The binder, an antibody Fv, covered two helical stretches and the neighbouring loops of large ribosomal subunit protein mL49 from Tuber, a surface that mixes hydrophobic and charged side chains. All structures and binding outcomes here were computed, and none was measured.

Target sequence: MLPTTNCYIVQRKIEPLPYFVHRTENNNFPVYQEYKAGGNKLQTRIRRVEGNLQFLRDQIESALRMEKGQVKISSLAGHVIVKGRRRDEIVRFLSDLGF

Starting design: VH: QVQLQQSGAELVKPGASVKLSCKASGYTSPTNYIYWVKQRPGQGLEWIGEIDMDKGNTNFNEKFKSKATLTVDKSSSTAYMQLSSLTSEDSAVYYCTRLIVLSYWGQGTLVTVSA VL: DIQMTQSPASLSVSVGETVTITCRASENIKNLVAWYQQKQGKSPQLLVYAASVLGDGVPSRFSGSGSGTQYSLKINSLQSEDFGSYYCQHFSVFQITFGGGTKLEIK

Predicted complex (target, then binder):
């Protein structure tokens, strides 16, 4: 793998969280309110997640006081899917963590 | 650089109300909550509540729900906290803050409730 | 509501010593813990967030650790400017809870 001219080349001693959520090109959080197929359930999707998605899922369950199974992961897509209409809460959570 | 500038010290009588201000400057973000924290002399930190500077939505520590009222003036980027029915237990320094990674604290406002 | 039990309440220590302050949460809080320093007469300042991530500009003699219900702040080789009060903080979307604080005094 060849080095590239991105921020990973800079030598840093900071220990980041075990995951990262990348903002969109318009500098917005990649958090979207959606309906599931069938139309009767709302969910909120966090996109552009790198790293330990399980850690983010567990933190969201804790921070939003959700039951186990209400937050799901799509590892290949880099998504975390949260039951219900939770966009504002998730954006606040990510903002509080400095993303 | 973000700054939170709080109003000056208040000396008030029991039973009165006081309105504290917290002016935010330096940047805006998609999420712009201001938190309020109480600290009695020689004691620890106690969360009062917070307000969304854009939408005005509030969330309170239940202990303070009947004591504190939070408002915002978007045009001046200023949050306000009104404390009502003041008693000696309300004598404290009150901070406004952005918590955690974007942790910027105002300098605090001393409120002294004295007969 | 989540309780944060911080210990000790106070310590008398000398410059150069190593100090550990602990917080115990009433339930697993998934590293949603921050630590703050408050010097006499000043506003609190962030030291650590997410249990173990150092805030910007914080000296490396500070470190945070823990998981589940047990979290610690460690100060290696204490400096004279480190005396003051320390607070842990649990944060969630619905609730913010501070520990009772630890006053670090010079011996």
């Amino acid at each position: 793998m060849l080095p590239t001219t991105n921020c990973y080349i800079v030598q840093r001693k900071i220990e980041p969280l075990p995951y990262f959520v990348h903002r969109t090109e318009n500098n917005n959080f990649p958090v979207y309110q959606e309906y599931k197929a069938g139309g009767n359930k709302l969910q909120t999707r966090i996109r552009r997640v790198e790293g330990n998605l399980q850690f983010l899922r567990d933190q969201i369950e804790s921070a939003l006081r959700m039951e186990k199974g209400q937050v799901k992961i799509s590892s290949l897509a880099g998504h975390v899917i949260v039951k219900g209409r939770r966009r504002d809460e998730i954006v606040r959570f990510l903002s509080d963590l400095g993303f | 650089q973000v700054q939170l500038q709080q109003s000056g010290a208040e000396l008030v009588k029991p039973g009165a109300s006081v309105k504290l201000s917290c002016k935010a400057s330096g940047y805006t973000s998609p999420t712009n909550y201001i938190y309020w924290v109480k600290q009695r002399p020689g004691q620890g930190l106690e969360w009062i509540g917070e307000i969304d500077m854009d939408k005005g939505n509030t969330n309170f520590n239940e202990k303070f729900k009947s004591k504190a009222t939070l408002t915002v003036d978007k045009s001046s980027s200023t949050a306000y906290m009104q404390l009502s029915s003041l008693t000696s237990e309300d004598s404290a320094v009150y901070y406004c803050t952005r918590l955690i990674v974007l942790s910027y604290w105002g300098q605090g406002t001393l409120v002294t409730v004295s007969a | 509501d989540i309780q944060m039990t911080q210990s000790p309440a106070s310590l008398s220590v000398s410059v150069g010593e190593t100090v550990t302050i602990t917080c115990r949460a009433s339930e697993n809080i998934k590293n949603l813990v921050a630590w703050y320093q408050q010097k006499q007469g000043k506003s609190p300042q962030l030291l650590v967030y997410a249990a173990s991530v150092l805030g910007d500009g914080v000296p490396s003699r500070f470190s945070g650790s823990g998981s589940g219900t047990q979290y610690s702040l460690k100060i290696n080789s204490l400096q004279s400017e480190d005396f003051g009060s320390y607070y842990c903080q649990h944060f969630s979307v619905f609730q913010i809870t501070f520990g009772g604080g630890t006053k670090l005094e010079i011996k």

Residues are numbered sequentially along each chain, without an antibody numbering scheme.

The first design changed heavy-chain Arg98 to Leu in CDR-H3. By the model's reckoning, it bound about as well as the starting design. Arginine had formed a salt bridge with target Asp96, whereas leucine made no lasting contact, so that charge pair seemed dispensable. The mutation was not kept.

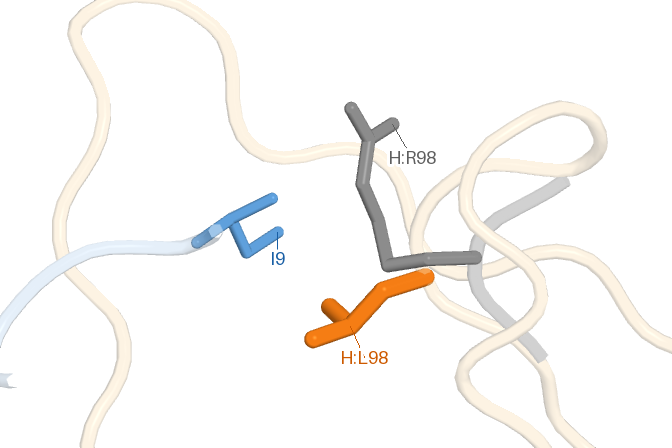
Heavy-chain Arg98 to Leu near target Ile9, with the old side chain gray, the new one orange and target residues blue. These views use one predicted model apiece and draw its polar contacts as dashes; only those that persist from model to model count as bonds in the text.

Heavy-chain Thr31 to Lys and light-chain Leu32 to Ser came next. The pair was predicted to bind far worse and was dropped. Threonine had rested against target Val91 and Ser95, and leucine against target Gln59, Ala63 and Phe93. The variant could not be placed reliably on the target, so the contacts offered no way to divide the blame.

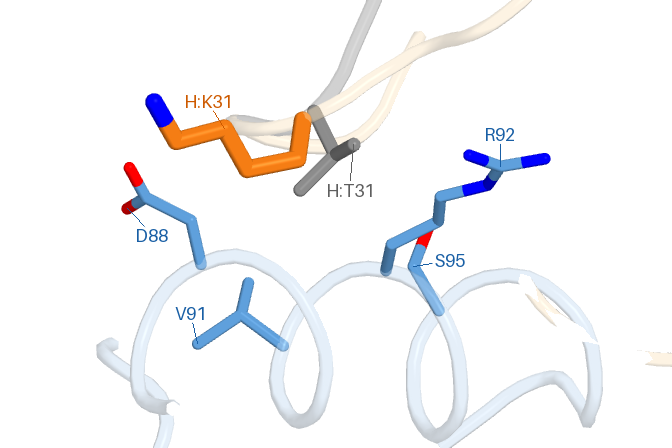
Heavy-chain Thr31 to Lys, with target Asp88, Val91, Arg92 and Ser95.

Another design combined heavy-chain Tyr35 to Phe, heavy-chain Glu50 to Ile and light-chain Ser92 to Tyr. Predicted binding fell steeply, and all three were discarded. Tyr35 had hydrogen-bonded to target Arg92 and Asp96, Glu50 had formed a salt bridge with that arginine, and Ser92 had sat against target Ala63. No dependable pose emerged, but stripping polar partners from the arginine and crowding the alanine were both plausible costs.

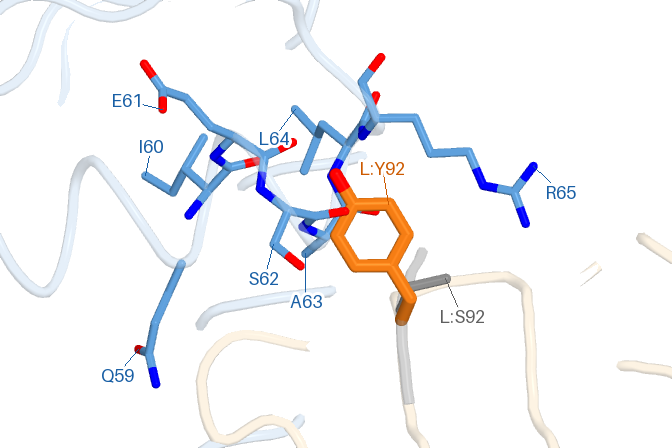
Light-chain Ser92 to Tyr, with target Gln59 through Arg65.

With heavy-chain Tyr33 to Ser and light-chain Val53 to Ile, computed affinity was lower than that of the starting design, which remained in place. Isoleucine made fuller contact with the target loop, at Pro16 and Leu17. Serine, however, hardly reached target Arg92, against which the tyrosine had packed, and heavy-chain Tyr35 lost its hydrogen bond to that arginine. The losses there probably outweighed the gain at the loop.

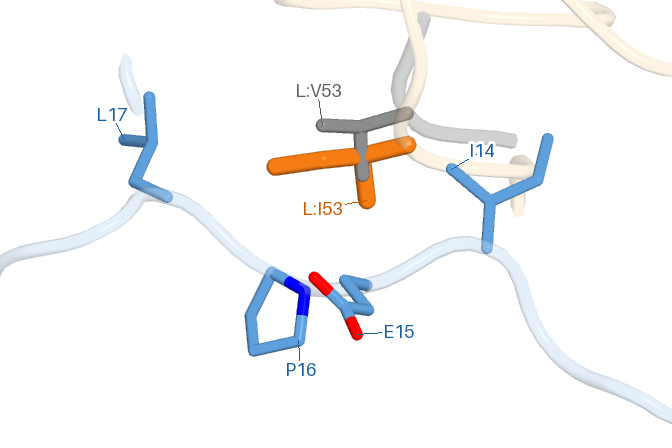
Light-chain Val53 to Ile, with target Ile14, Glu15, Pro16 and Leu17.

The light chain then took on Leu32 to Tyr, Tyr49 to Trp and Phe91 to Met. The modelled result was a large loss of binding, and none was retained. Leu32 had lain against the target helices, Phe91 had packed against target Leu97, and framework Tyr49 had just grazed it. Two larger side chains may have crowded this area, though the pose was too uncertain to tell.

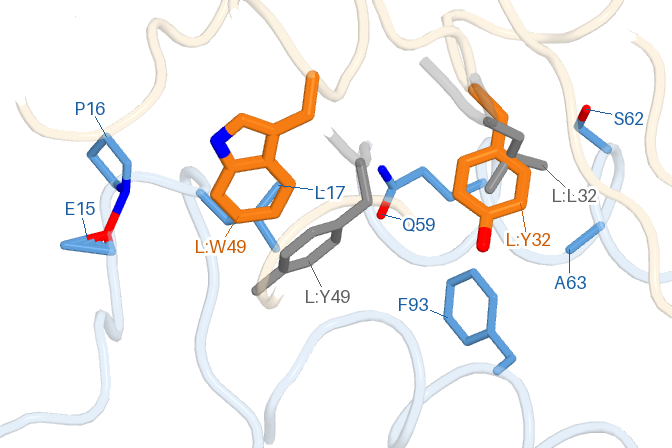
Light-chain Leu32 to Tyr and Tyr49 to Trp, with target Glu15, Leu17, Gln59, Ala63 and Phe93.

Taken on its own, light-chain Lys30 to Phe in CDR-L1 improved predicted binding, and this became the best design so far. Phenylalanine kept the lysine's contacts with target Asp58, Gln59 and Ser62, including a backbone hydrogen bond to Gln59, and added target Phe55. Pairing two aromatic rings likely buried more hydrophobic surface. Light-chain Asn31 also gained contact with target Leu17, while heavy-chain Tyr35 lost its bond to target Asp96 and heavy-chain Val101 left target Leu97.

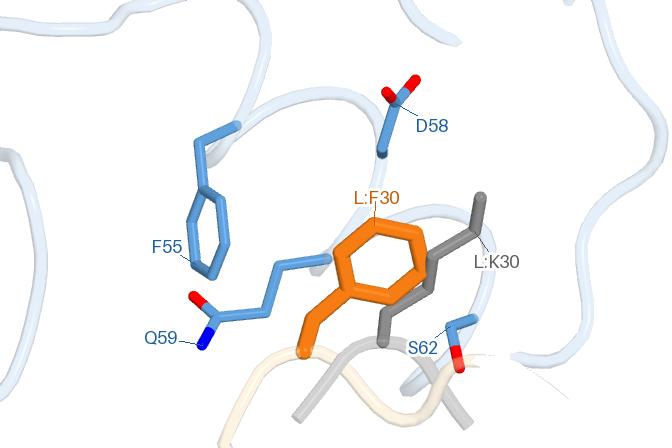
Light-chain Lys30 to Phe, with target Phe55, Asp58, Gln59 and Ser62.

Light-chain Ser52 to Met in CDR-L2 gave, in the model, about as good a binder as the best design so far. Methionine packed against target Pro16, which serine had only brushed. The extra contact apparently added little, and serine stayed.

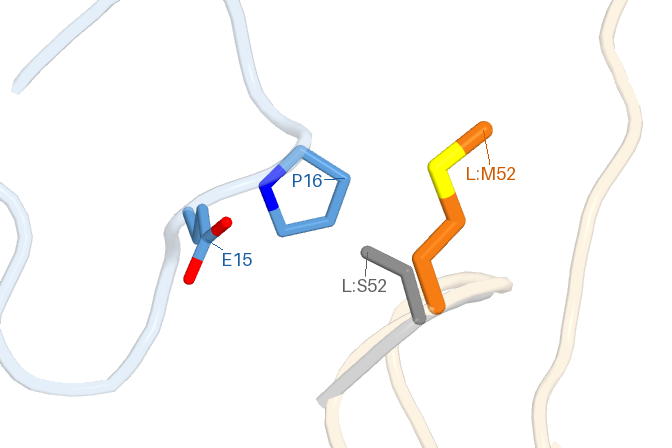
Light-chain Ser52 to Met, with target Glu15 and Pro16.

Heavy-chain Ser29 to Asn in CDR-H1 made a worse predicted binder and was set aside. A faint contact with target Ser95 gave way to an equally faint one with target Arg23. Elsewhere, heavy-chain Val101 regained target Leu97, and light-chain Ala50 replaced Asn31 against target Leu17. These small shifts did not explain the decline.

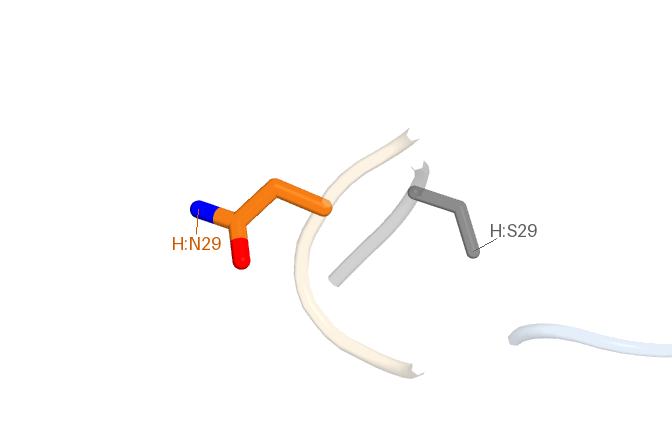
Close-up of heavy-chain Ser29 to Asn.

When heavy-chain Lys55 was changed to Arg in CDR-H2, computed binding stayed about level. Either positive side chain formed a salt bridge with target Asp88, which suggested they were interchangeable. Light-chain Glu27 gained a salt bridge with target Arg65, and light-chain Asn31 lost contact with target Leu17. Lysine was retained.

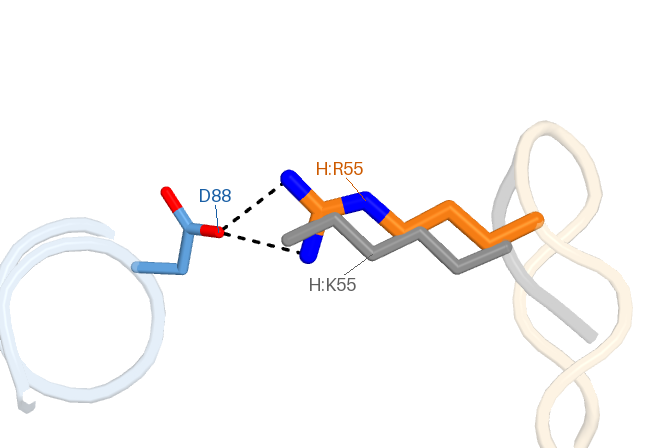
Heavy-chain Lys55 to Arg, with target Asp88.

Light-chain Ser92 to Trp and Phe94 to Trp, both in CDR-L3, lowered the expected affinity and were not adopted. Where serine had touched only target Ala63, Trp92 also reached target Ser62 and Arg65, hydrogen-bonding to the former. Trp94 kept target Leu64 and Glu89 but lost Arg65, and heavy-chain Thr31 came away from target Val91. Two bulky rings may have suited this loop poorly despite the added contacts.

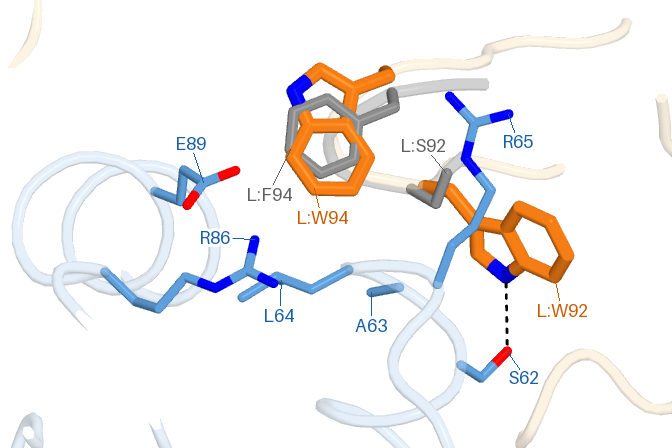
Light-chain Ser92 to Trp and Phe94 to Trp, with target Ser62, Ala63, Leu64, Arg65 and Glu89.

The next design brought together heavy-chain Val101 to Arg, light-chain Asn31 to Leu and light-chain Phe91 to Tyr. The result was a predicted improvement, making it the best design so far. Arg101 touched target Gly98, as valine had. Leu31 gave up a hydrogen bond to the backbone of target Pro16 but lay against both target Leu17 and Phe55, a natural setting for a hydrophobic side chain. Tyr91 only skimmed target Asp96 and Leu97, having loosened the phenylalanine's contact with the latter. No mutation could be credited alone.

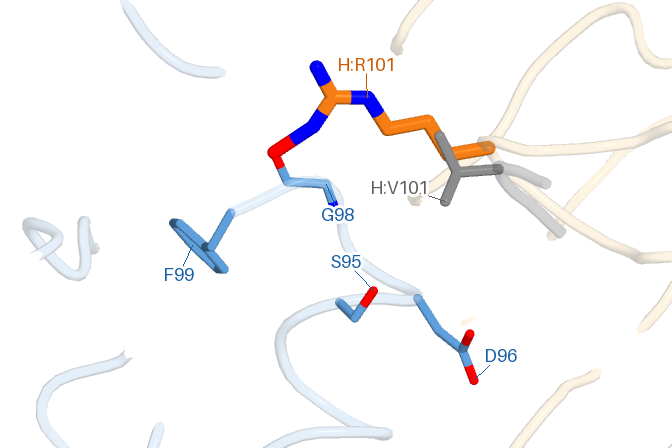
Heavy-chain Val101 to Arg, with target Ser95, Asp96, Gly98 and Phe99.

Taken together, light-chain Phe30 to Tyr and Val93 to Leu appeared binding-neutral in the model and were not carried forward. Tyrosine reproduced the phenylalanine's contacts, suggesting that the ring was what mattered. Leucine kept target Leu64 and Glu89, packed against target Arg92, and traded a backbone hydrogen bond to that arginine for one to target Ala63.

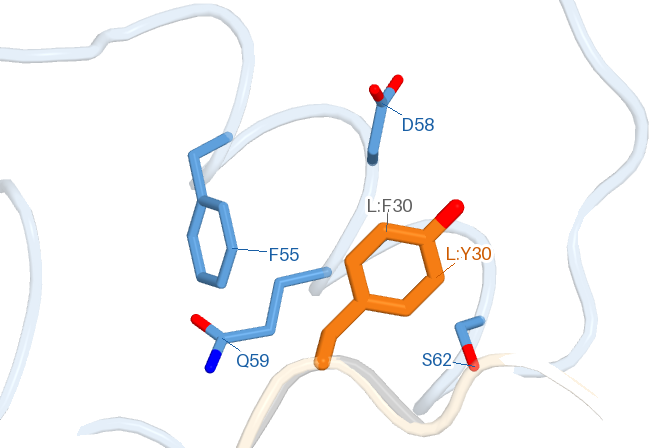
Light-chain Phe30 to Tyr, with target Phe55, Asp58, Gln59 and Ser62.

Light-chain Leu31 to Phe with Ser92 to Asn was computed to bind more weakly than the best design so far, and both were dropped. Phe31 added target Pro16 to the leucine's contacts, and Asn92 still touched target Ala63. However, light-chain Leu32 lost target Gln59 and light-chain Val53 lost target Pro16, so the larger side chains may have displaced their neighbours.

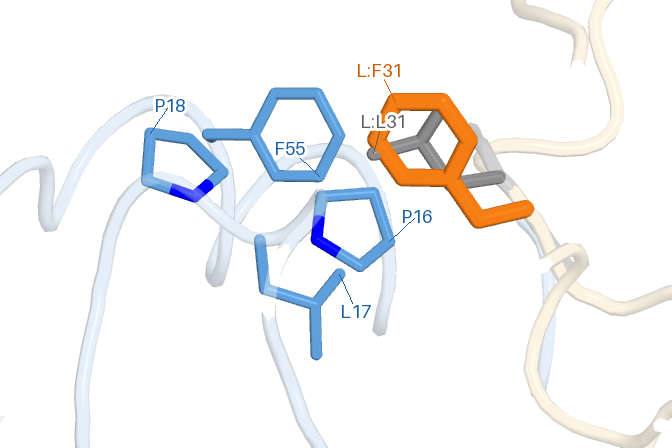
Light-chain Leu31 to Phe, with target Pro16, Leu17, Pro18 and Phe55.

Light-chain Leu32 to Ser returned, this time with light-chain Val93 to Thr. Predicted binding rose, and this became the best design so far. Serine gave up the leucine's broad hydrophobic contact and hardly reached target Gln59, while threonine lay against target Ala63 and Arg65 instead of Leu64 and Glu89. The whole binder shifted. Heavy-chain Arg101 now packed against target Lys13 and hydrogen-bonded to the backbones of target Lys13 and Asp96, while heavy-chain Thr31, Lys55 and Ile100 lost contacts with target Arg92, Asp88 and Asp96, respectively. The gain probably came from this new seating. Ser32 had earlier been part of a steep predicted loss, so its effect may have depended on context, or heavy-chain Lys31 may have caused that loss.

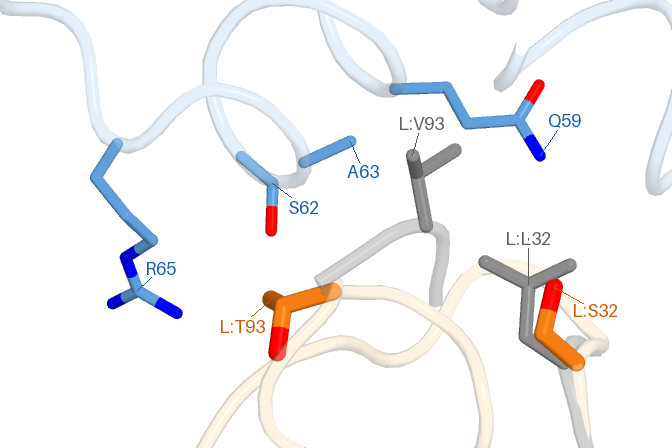
Light-chain Leu32 to Ser and Val93 to Thr, with target Gln59, Ser62, Ala63 and Arg65.

Heavy-chain Tyr33 to Trp was then joined with light-chain Tyr91 to Phe and Phe94 to Leu. The model predicted a far worse binder, and none was kept. Trp33 still packed against target Arg92. Phe91, lacking the hydroxyl, lost a hydrogen bond to target Glu15 and lay against target Asp96 and Leu97, while Leu94 kept target Arg92 but exchanged Phe93 for Glu89. The binder moved again, and heavy-chain Arg101 lost its bonds to the backbones of target Lys13 and Asp96. Undoing these polar anchors was a likely cause.

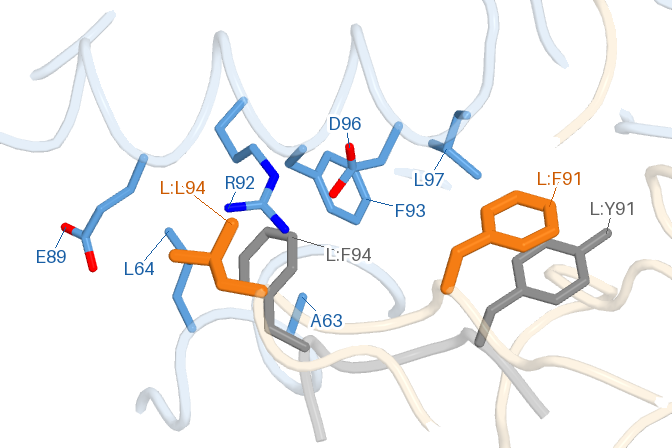
Light-chain Tyr91 to Phe and Phe94 to Leu, with target Ala63, Glu89, Arg92, Phe93, Asp96 and Leu97.

The best design overall carried heavy-chain Val101 to Arg and light-chain Lys30 to Phe, Asn31 to Leu, Leu32 to Ser, Phe91 to Tyr and Val93 to Thr. It had a confidently modelled interface and was predicted to bind far better than the starting design.

Final design: VH: QVQLQQSGAELVKPGASVKLSCKASGYTSPTNYIYWVKQRPGQGLEWIGEIDMDKGNTNFNEKFKSKATLTVDKSSSTAYMQLSSLTSEDSAVYYCTRLIRLSYWGQGTLVTVSA VL: DIQMTQSPASLSVSVGETVTITCRASENIFLSVAWYQQKQGKSPQLLVYAASVLGDGVPSRFSGSGSGTQYSLKINSLQSEDFGSYYCQHYSTFQITFGGGTKLEIK

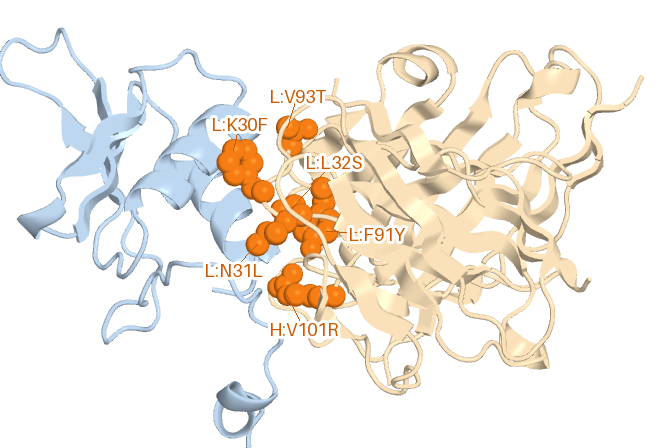
The whole final complex, with the target pale blue, the binder pale orange and side chains that differ from the start as orange spheres.

For this target, the predictions favored an aromatic ring at light-chain position 30 against target Phe55, the only gain traced to a single mutation, with leucine beside it at 31. They favored surrounding target Arg92 with heavy-chain Tyr33, Tyr35 and Glu50 and light-chain Phe94. In the final pose, small polar residues suited light-chain positions 32 and 93, heavy-chain Arg101 donated hydrogen bonds to the target backbone, and light-chain Tyr91 bonded to target Glu15. Light-chain Glu27 and Asp56 supplied negative partners for target Arg65 and Lys13. The predictions argued against asparagine at heavy-chain position 29 and, less firmly because those mutations came in groups, against enlarging light-chain Ser92 or replacing the residues around target Arg92.